Scientist: The target is the ecdysteroid-regulated 16 kDa protein from Papilionidae, and the binder is a nanobody, numbered straight along its chain.
Target sequence: MVEIRPCKKLPCKLKKGTEQFITIEFTPDTDFHDIKNKVSANVFGVNVPFIGVDGNSICSKVFTESDEKAECPLKAGTKYLYKDSFPILSFYPTIAVQVRWALQSSEKEFICFEVPAKIIQ
Starting nanobody: QVQLVESGGGLVQAGGSLRLSCAASGYGFDLLAMGWFRQAPGKEREGVAAMLLDPEVALYADSVKGRFTISRDKGKNTVYLQMDSLKPEDTATYYCAAADKDSITFEPDQWGQGTQVTVSS

The predicted pose of the binder on its target:
């Protein structure tokens, strides 16, 4: 399950100067010792990484179902929630983009989804 | 109604250079972006370079970064792709693409006919 707030309807309108919030629910199939974001926007077929989000470890932002902070390594078979926020920065271009968001452990992407979005003033 | 016309393709030795141009013509359009895609036989069309037109921002695929330069002729709706240090794997049909300012999608909505670039070893 993936939730992006305050987005209610696609394409997500990402207003500059606001924060967007993401919650991703996952259950590892093996023990995960580290998890990294892989986040980019596709602009005319050219992938541009989201600065400040792409490539970061998310281990400090993972929670159990009872909302207690978890730490890597994460146990296979246990459900976790990744919760994060990110600002829409003023230097982002005001364009429509397809955002690709993936979570990667041990060089394998275990979650990958795409979100149509429009960066607006 | 906008029409995109590419020119400048051809045959060149590896290590050589070519300059592609794309002119946008017609009336009743205001462009958000122009860019270049390419398609080699048996492969999917891939983005090469894009230019956002206001403000000007150039974006490049990793495979061409440092070798290709996208630019535009101020006062005209023309973009150029300077291709230096060409390799046989750059061989493809190159397409110009554009998005109108009224587009709500992140994908190009106008395409040129294509120009062939062949790089011999």
């Amino acid at each position: 399950m993936v939730e992006i707030r305050p987005c209610k309807k696609l394409p997500c309108k990402l207003k500059k100067g606001t924060e967007q919030f993401i919650t991703i629910e996952f259950t590892p199939d093996t023990d995960f010792h580290d998890i990294k974001n892989k986040v980019s926007a596709n602009v005319f077929g050219v992938n541009v990484p989201f600065i400040g989000v792409d490539g970061n470890s998310i281990c400090s932002k993972v929670f159990t179902e009872s909302d207690e902070k978890a730490e890597c390594p994460l146990k296979a078979g246990t459900k976790y929630l990744y919760k994060d926020s990110f600002p829409i920065l003023s230097f982002y271009p005001t364009i429509a983009v397809q955002v690709r968001w993936a979570l990667q452990s041990s060089e394998k992407e275990f979650i990958c989804f795409e979100v149509p979005a429009k960066i607006i003033q | 109604q906008v029409q995109l016309v590419e020119s400048g393709g051809g045959l060149v030795q590896a290590g050589g250079s070519l300059r592609l141009s794309c002119a946008a013509s017609g009336y009743g359009f205001d462009l958000l972006a122009m860019g270049w895609f390419r398609q080699a036989p048996g492969k999917e069309r891939e983005g090469v370079a894009a230019m956002l037109l206001d403000p000007e921002v150039a974006l490049y695929a990793d495979s061409v970064k440092g070798r290709f330069t996208i630019s535009r002729d101020k006062g005209k709706n023309t973009v150029y792709l300077q291709m230096d240090s060409l390799k046989p794997e750059d061989t493809a049909t190159y397409y110009c693409a554009a998005a109108d300012k009224d587009s709500i999608t992140f994908e190009p909505d106008q395409w040129g006919q294509g120009t062939q670039v062949t790089v011999s070893s």
Every structure here is a computed model, and every verdict on binding comes from a predicted interface score, not from an experiment. The first variant carries two mutations, L32V in CDR1 and F106P in CDR3. How does it compare with the start?

Colleague: It is much more likely to bind, by the model, and becomes the running best. In the start, L32 has no steady contact with the target, while V32 sits against target I95. F106 rests on target A96; P106 shifts to target V97 and Q98. The backbones of the binder's K101 and S103 also gain hydrogen bonds to target K118. Those new contacts probably help, but the two mutations arrive together, so neither can take the credit alone.

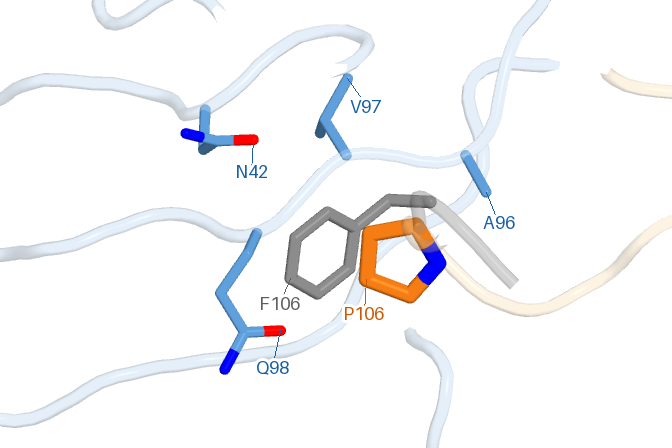
F106P in close-up, with the old side chain in gray, the new one in orange and target residues, including A96, V97 and Q98, in blue. These views use one predicted model apiece and draw its polar contacts as dashes; a bond that most other predictions lack is treated as absent in the text.

Scientist: On that running best, take L59W, in CDR2. What does tryptophan do there?

Colleague: The predicted effect is strongly negative, so L59 stays. L59 lies against target V43 and V46, a greasy patch that suits leucine. The model can't settle on a position for W59, so there are no reliable contacts to read. Tryptophan is apolar enough for valines, so my inference is that its size is the trouble.

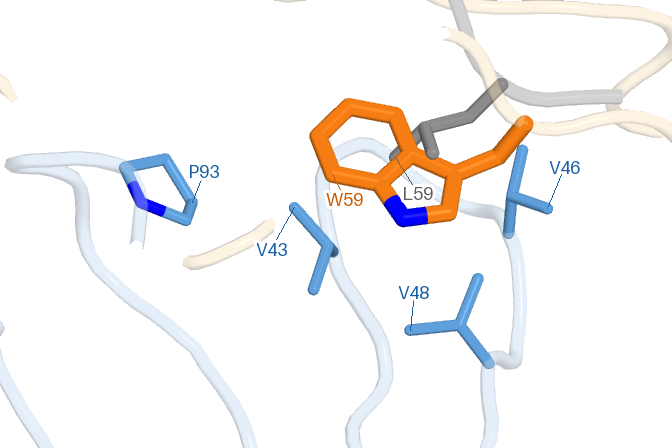
L59W in close-up, with target V43, V46, V48 and P93.

Scientist: And L59Y, a smaller aromatic at the same position?

Colleague: It is less likely to bind than the running best, by the model, though the drop is not as large as with tryptophan. Y59 keeps V43 and V46 and adds target V48, yet the neighbouring L52 of the binder loses its own contact with V43. Tyrosine is bulkier than leucine and brings a polar hydroxyl to a cluster of valines, which may be why the extra contact doesn't pay.

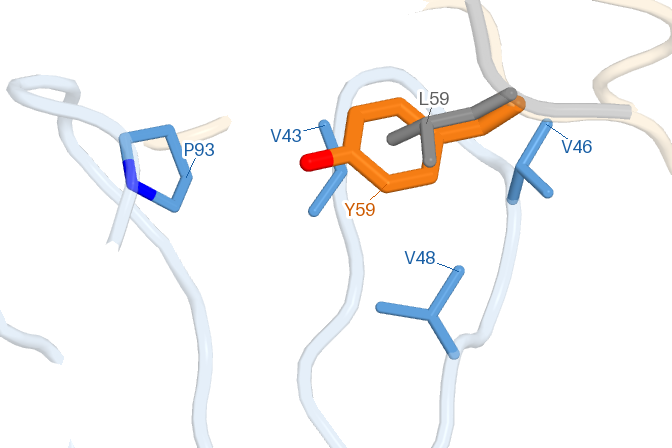
L59Y in close-up, beside target V43, V46, V48 and P93.

Scientist: Next is A33S, in CDR1. It adds a single hydroxyl. What is the verdict?

Colleague: It is expected to be a weaker binder, and A33 is kept. Both alanine and serine rest on target F44, and the binder's L52 even picks up target I95 in the variant. So the contact list alone doesn't predict a loss. A likely reason is polarity: serine's hydroxyl gains little against an aromatic ring, where alanine's plain methyl is at ease.

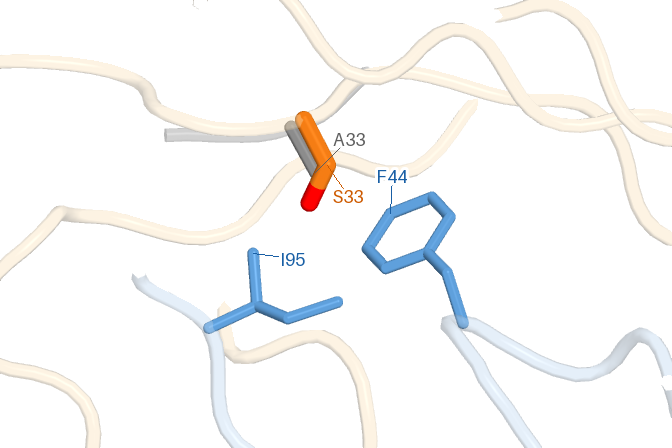
A33S in close-up, near target F44 and I95.

Scientist: Now a variant with two mutations in CDR3, P106Y and P108I. Does the running best hold?

Colleague: It does; computed binding goes down with this pair. Y106 still covers target V97 and Q98 and reaches A96 as well, while I108 stays on target F44, just as P108 does. Nothing visible is lost, so the contacts don't explain the result. Both mutations replace a proline, and the pair can't show which one costs more.

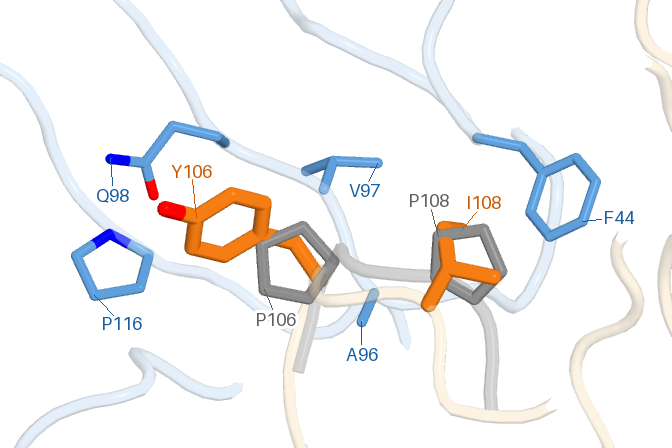
P106Y and P108I in close-up, with target F44, A96, V97 and Q98 among the residues drawn.

Scientist: Then I104T, also in CDR3. How much does that isoleucine matter?

Colleague: Very little, it seems: the mutation is predicted to be harmless, with no real gain, so the running best keeps I104. Isoleucine only grazes target P11 and A96, and threonine grazes the same two residues. A side chain with so slight a hold probably has little to lose when it turns more polar.

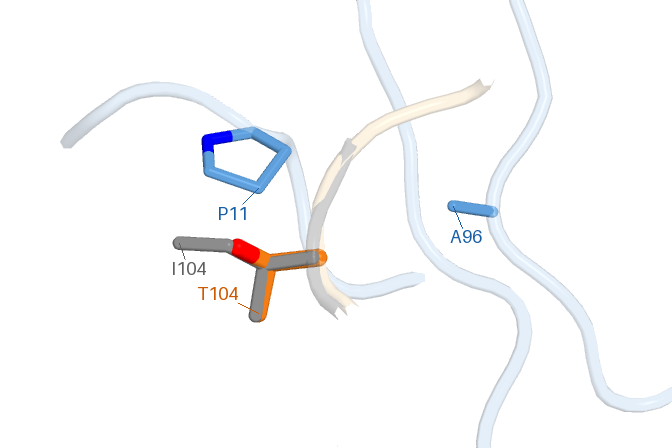
I104T in close-up, next to target P11 and A96.

Scientist: Consider D54Y, in CDR2, which trades a negative charge for an aromatic ring. Which way does it go?

Colleague: The predicted effect is positive, and D54Y joins the running best. D54 has only a light touch on target P93 and T94. In the variant, the backbone of Y54 hydrogen-bonds with T94, partly backbone to backbone, and the binder's P55 now lies on target F91. These added contacts may account for the gain. The hydrogen bonds come from the backbone, though, so they don't show what the tyrosine ring itself contributes.

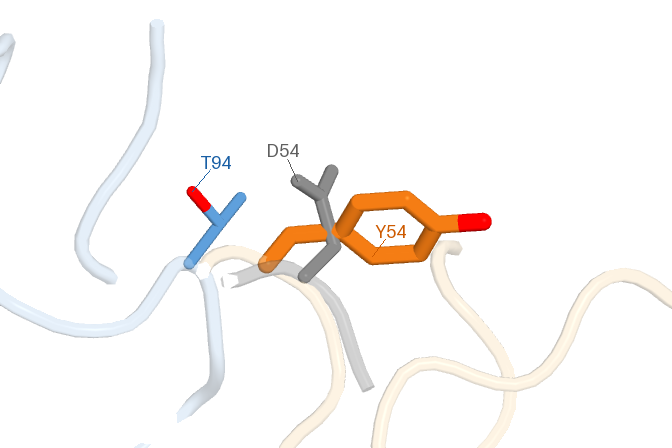
D54Y in close-up, with target T94.

Scientist: A little further along CDR2 is V57S. What does serine do there?

Colleague: It is more likely to bind, by the model, so S57 is carried forward too. The contacts offer no explanation: neither V57 nor S57 has a steady contact with the target. One possibility is that a small polar residue simply suits a spot away from the interface better than a greasy one, but that is a guess from general chemistry.

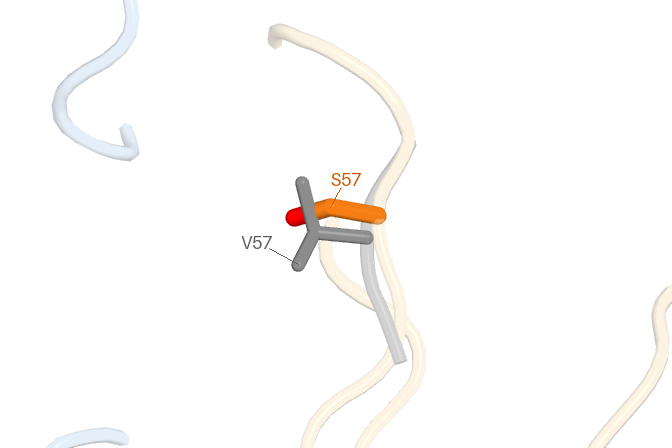
V57S in close-up; no target residue is close enough to be drawn.

Scientist: On the running best, now with Y54 and S57, try A99R in CDR3. Does a long, charged side chain work?

Colleague: It is predicted to be harmful, and by a wide margin, so A99 remains. Alanine sits on target F44. Arginine keeps that contact and adds target I95, so more contact comes with a much poorer prediction. The probable problem is a positive charge placed among apolar residues, with no acidic partner seen in the model.

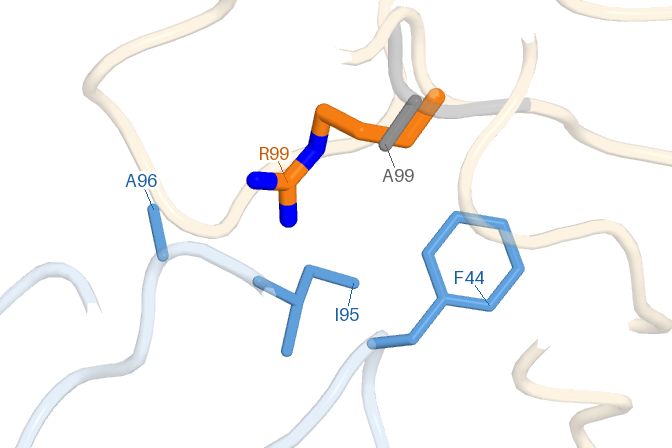
A99R in close-up, with target F44, I95 and A96.

Scientist: Back at position 104, the variant is I104E, which introduces a negative charge. What happens?

Colleague: Computed binding hardly moves, and the running best stays as it is. I104 rests on target P11; E104 does the same and forms a salt bridge with target K13. The opposite charges make chemical sense, but the bridge earns no predicted gain. Perhaps it lies too near the edge to count for much, which would fit the equally neutral I104T.

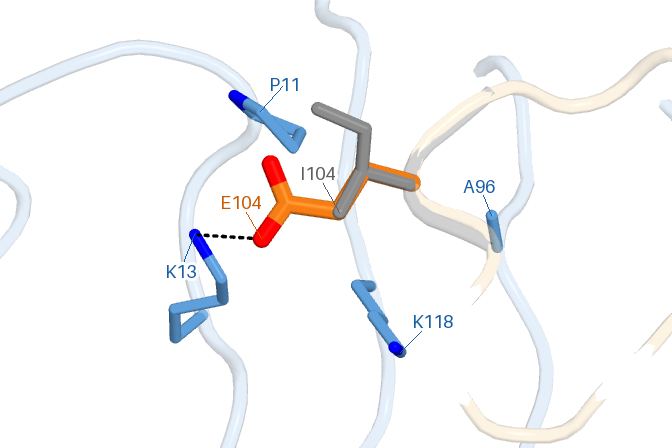
I104E in close-up, with target P11, K13, A96 and K118.

Scientist: The next variant pairs Y54L in CDR2 with P108H in CDR3. How does it fare?

Colleague: It is expected to be a far weaker binder, and both mutations are dropped. The backbone at position 54 keeps its hydrogen bonds with target T94 but loses the one that Y54 makes to target K16. H108 still rests on target F44, as P108 does. One lost hydrogen bond looks too small to explain so large a fall, and the variant can't tell us which mutation is to blame.

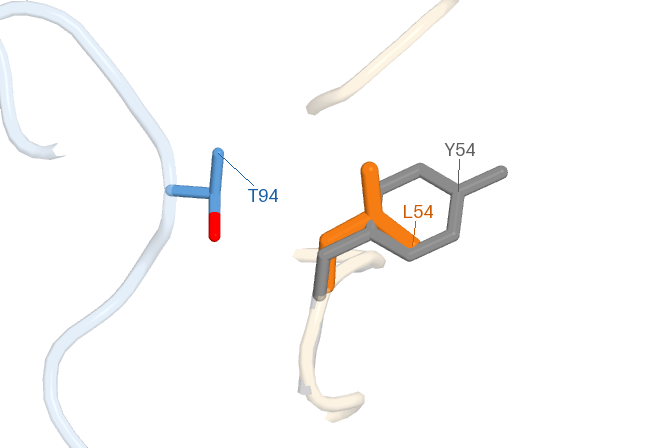
Y54L in close-up, with target T94.

Scientist: L59Y comes up again, this time on a running best that has Y54 and S57. Is the answer the same?

Colleague: The direction is the same, but the predicted harm is now large. L59 here spans target V43, V46 and V48, and Y59 holds only V48. The binder's L52 lets go of V43, and the backbone hydrogen bonds between Y54 and target T94 disappear. The bulkier, more polar tyrosine seems to disturb its neighbours as well as its own contacts.

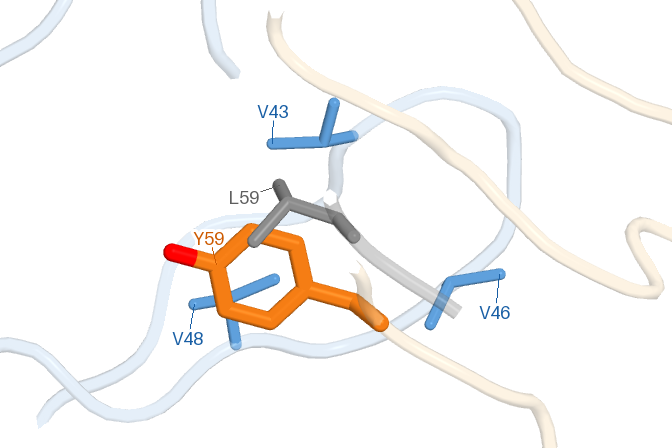
L59Y in close-up on the later running best, with target V43, V46 and V48.

Scientist: What about L59P at that position?

Colleague: It makes almost no difference to predicted binding, so leucine stays. P59 keeps target V46 but gives up V43 and V48. That is less contact for about the same verdict, which suggests that a compact, apolar side chain is tolerated here even when it covers less of the patch.

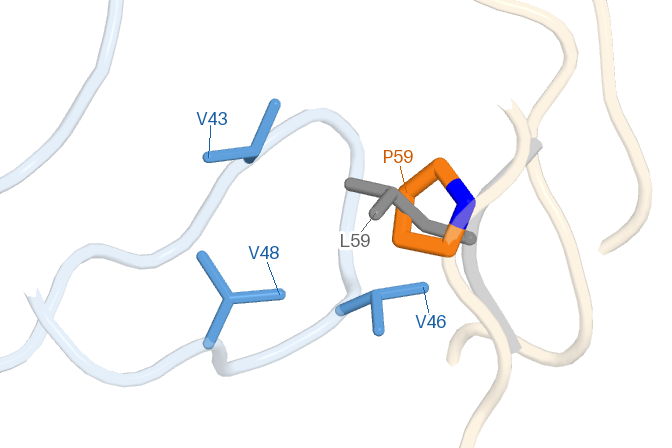
L59P in close-up, with target V43, V46 and V48.

Scientist: Then S103A in CDR3, which removes a hydroxyl. Is the hydroxyl needed?

Colleague: Apparently not: the mutation is predicted to be neutral, and S103 is retained. The hydrogen bond to target K118 comes from the backbone at position 103, and alanine makes it just as serine does. Since the side chain isn't the part doing the bonding, losing its hydroxyl should cost little.

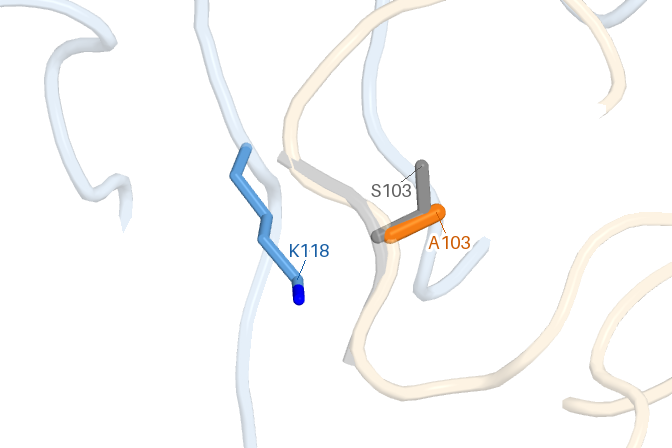
S103A in close-up, with target K118.

Scientist: Now A99Y together with I104W, two large aromatics in CDR3. Do they help?

Colleague: No, this variant is much less likely to bind, by the model, and the running best stands. Y99 keeps target F44, adds I95 and A96, and its side chain hydrogen-bonds to the backbone of A96. W104 keeps P11 and adds K13 and K118. Against that, Y54 loses its backbone hydrogen bonds with target T94. Two bulky side chains may be pushing the loops out of place, but their effects can't be separated.

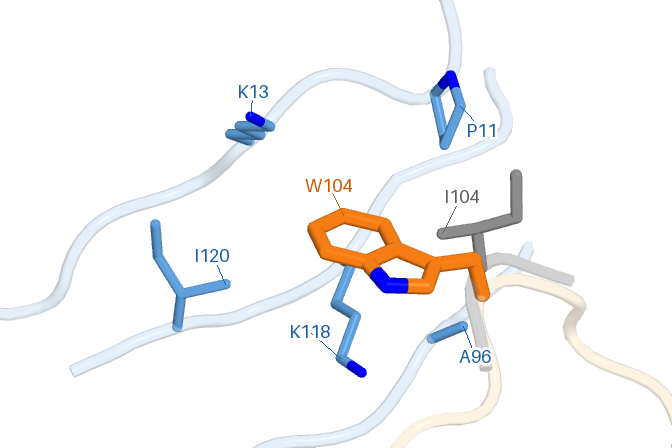
I104W in close-up, with target P11, K13 and K118 among the residues drawn.

Scientist: So which design comes out on top?

Colleague: The one carrying L32V, F106P, D54Y and V57S. It is much more likely to bind than the start, by the model, and its predicted interface is a confident one.
Final nanobody: QVQLVESGGGLVQAGGSLRLSCAASGYGFDLVAMGWFRQAPGKEREGVAAMLLYPESALYADSVKGRFTISRDKGKNTVYLQMDSLKPEDTATYYCAAADKDSITPEPDQWGQGTQVTVSS

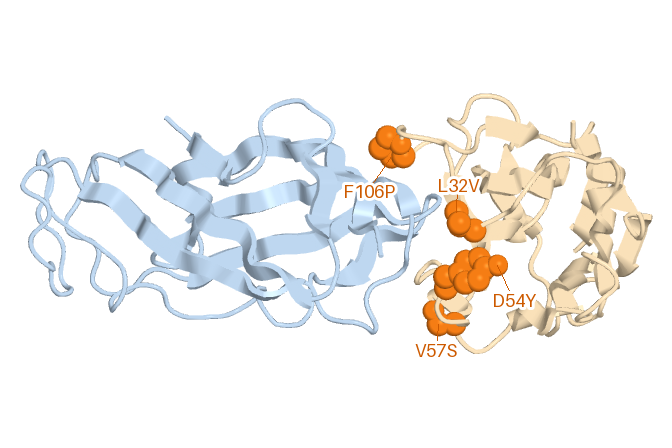
The whole final complex, with the target in pale blue, the binder in pale orange and the side chains that differ from the start as orange spheres.

Scientist: What does this target want from a binder, then?

Colleague: The predictions favor a snug, mostly apolar surface around target F44. The binder's A33, F37, A50, A97, A99 and P108 all meet there. Small side chains look best at 33 and 99: serine at 33 is predicted to hurt, and arginine at 99 to hurt badly. Tyrosine at 99 also does badly, though only alongside I104W.

Position 59 faces the valines V43, V46 and V48 and wants a compact, apolar side chain. Leucine and proline score alike there, while tyrosine and tryptophan are predicted to be harmful.

Along the strand from I95 to Q98, V32 and P106 belong to the favored design, though they were only tested together. Keep proline at 108 as well, with some doubt, because both of its replacements came paired with another mutation.

Tyrosine at 54 is favored over aspartate, with backbone hydrogen bonds to target T94 and K16. At 103 the backbone bond to K118 is what shows, so serine or alanine will do. Position 104, near P11, accepts isoleucine, threonine or glutamate, which makes it a place to adjust other properties. Serine at 57 is favored for reasons the contacts don't reveal.

Above all, avoid counting contacts as if each were a gain. Several variants here touch more of the target and are still predicted to bind less well.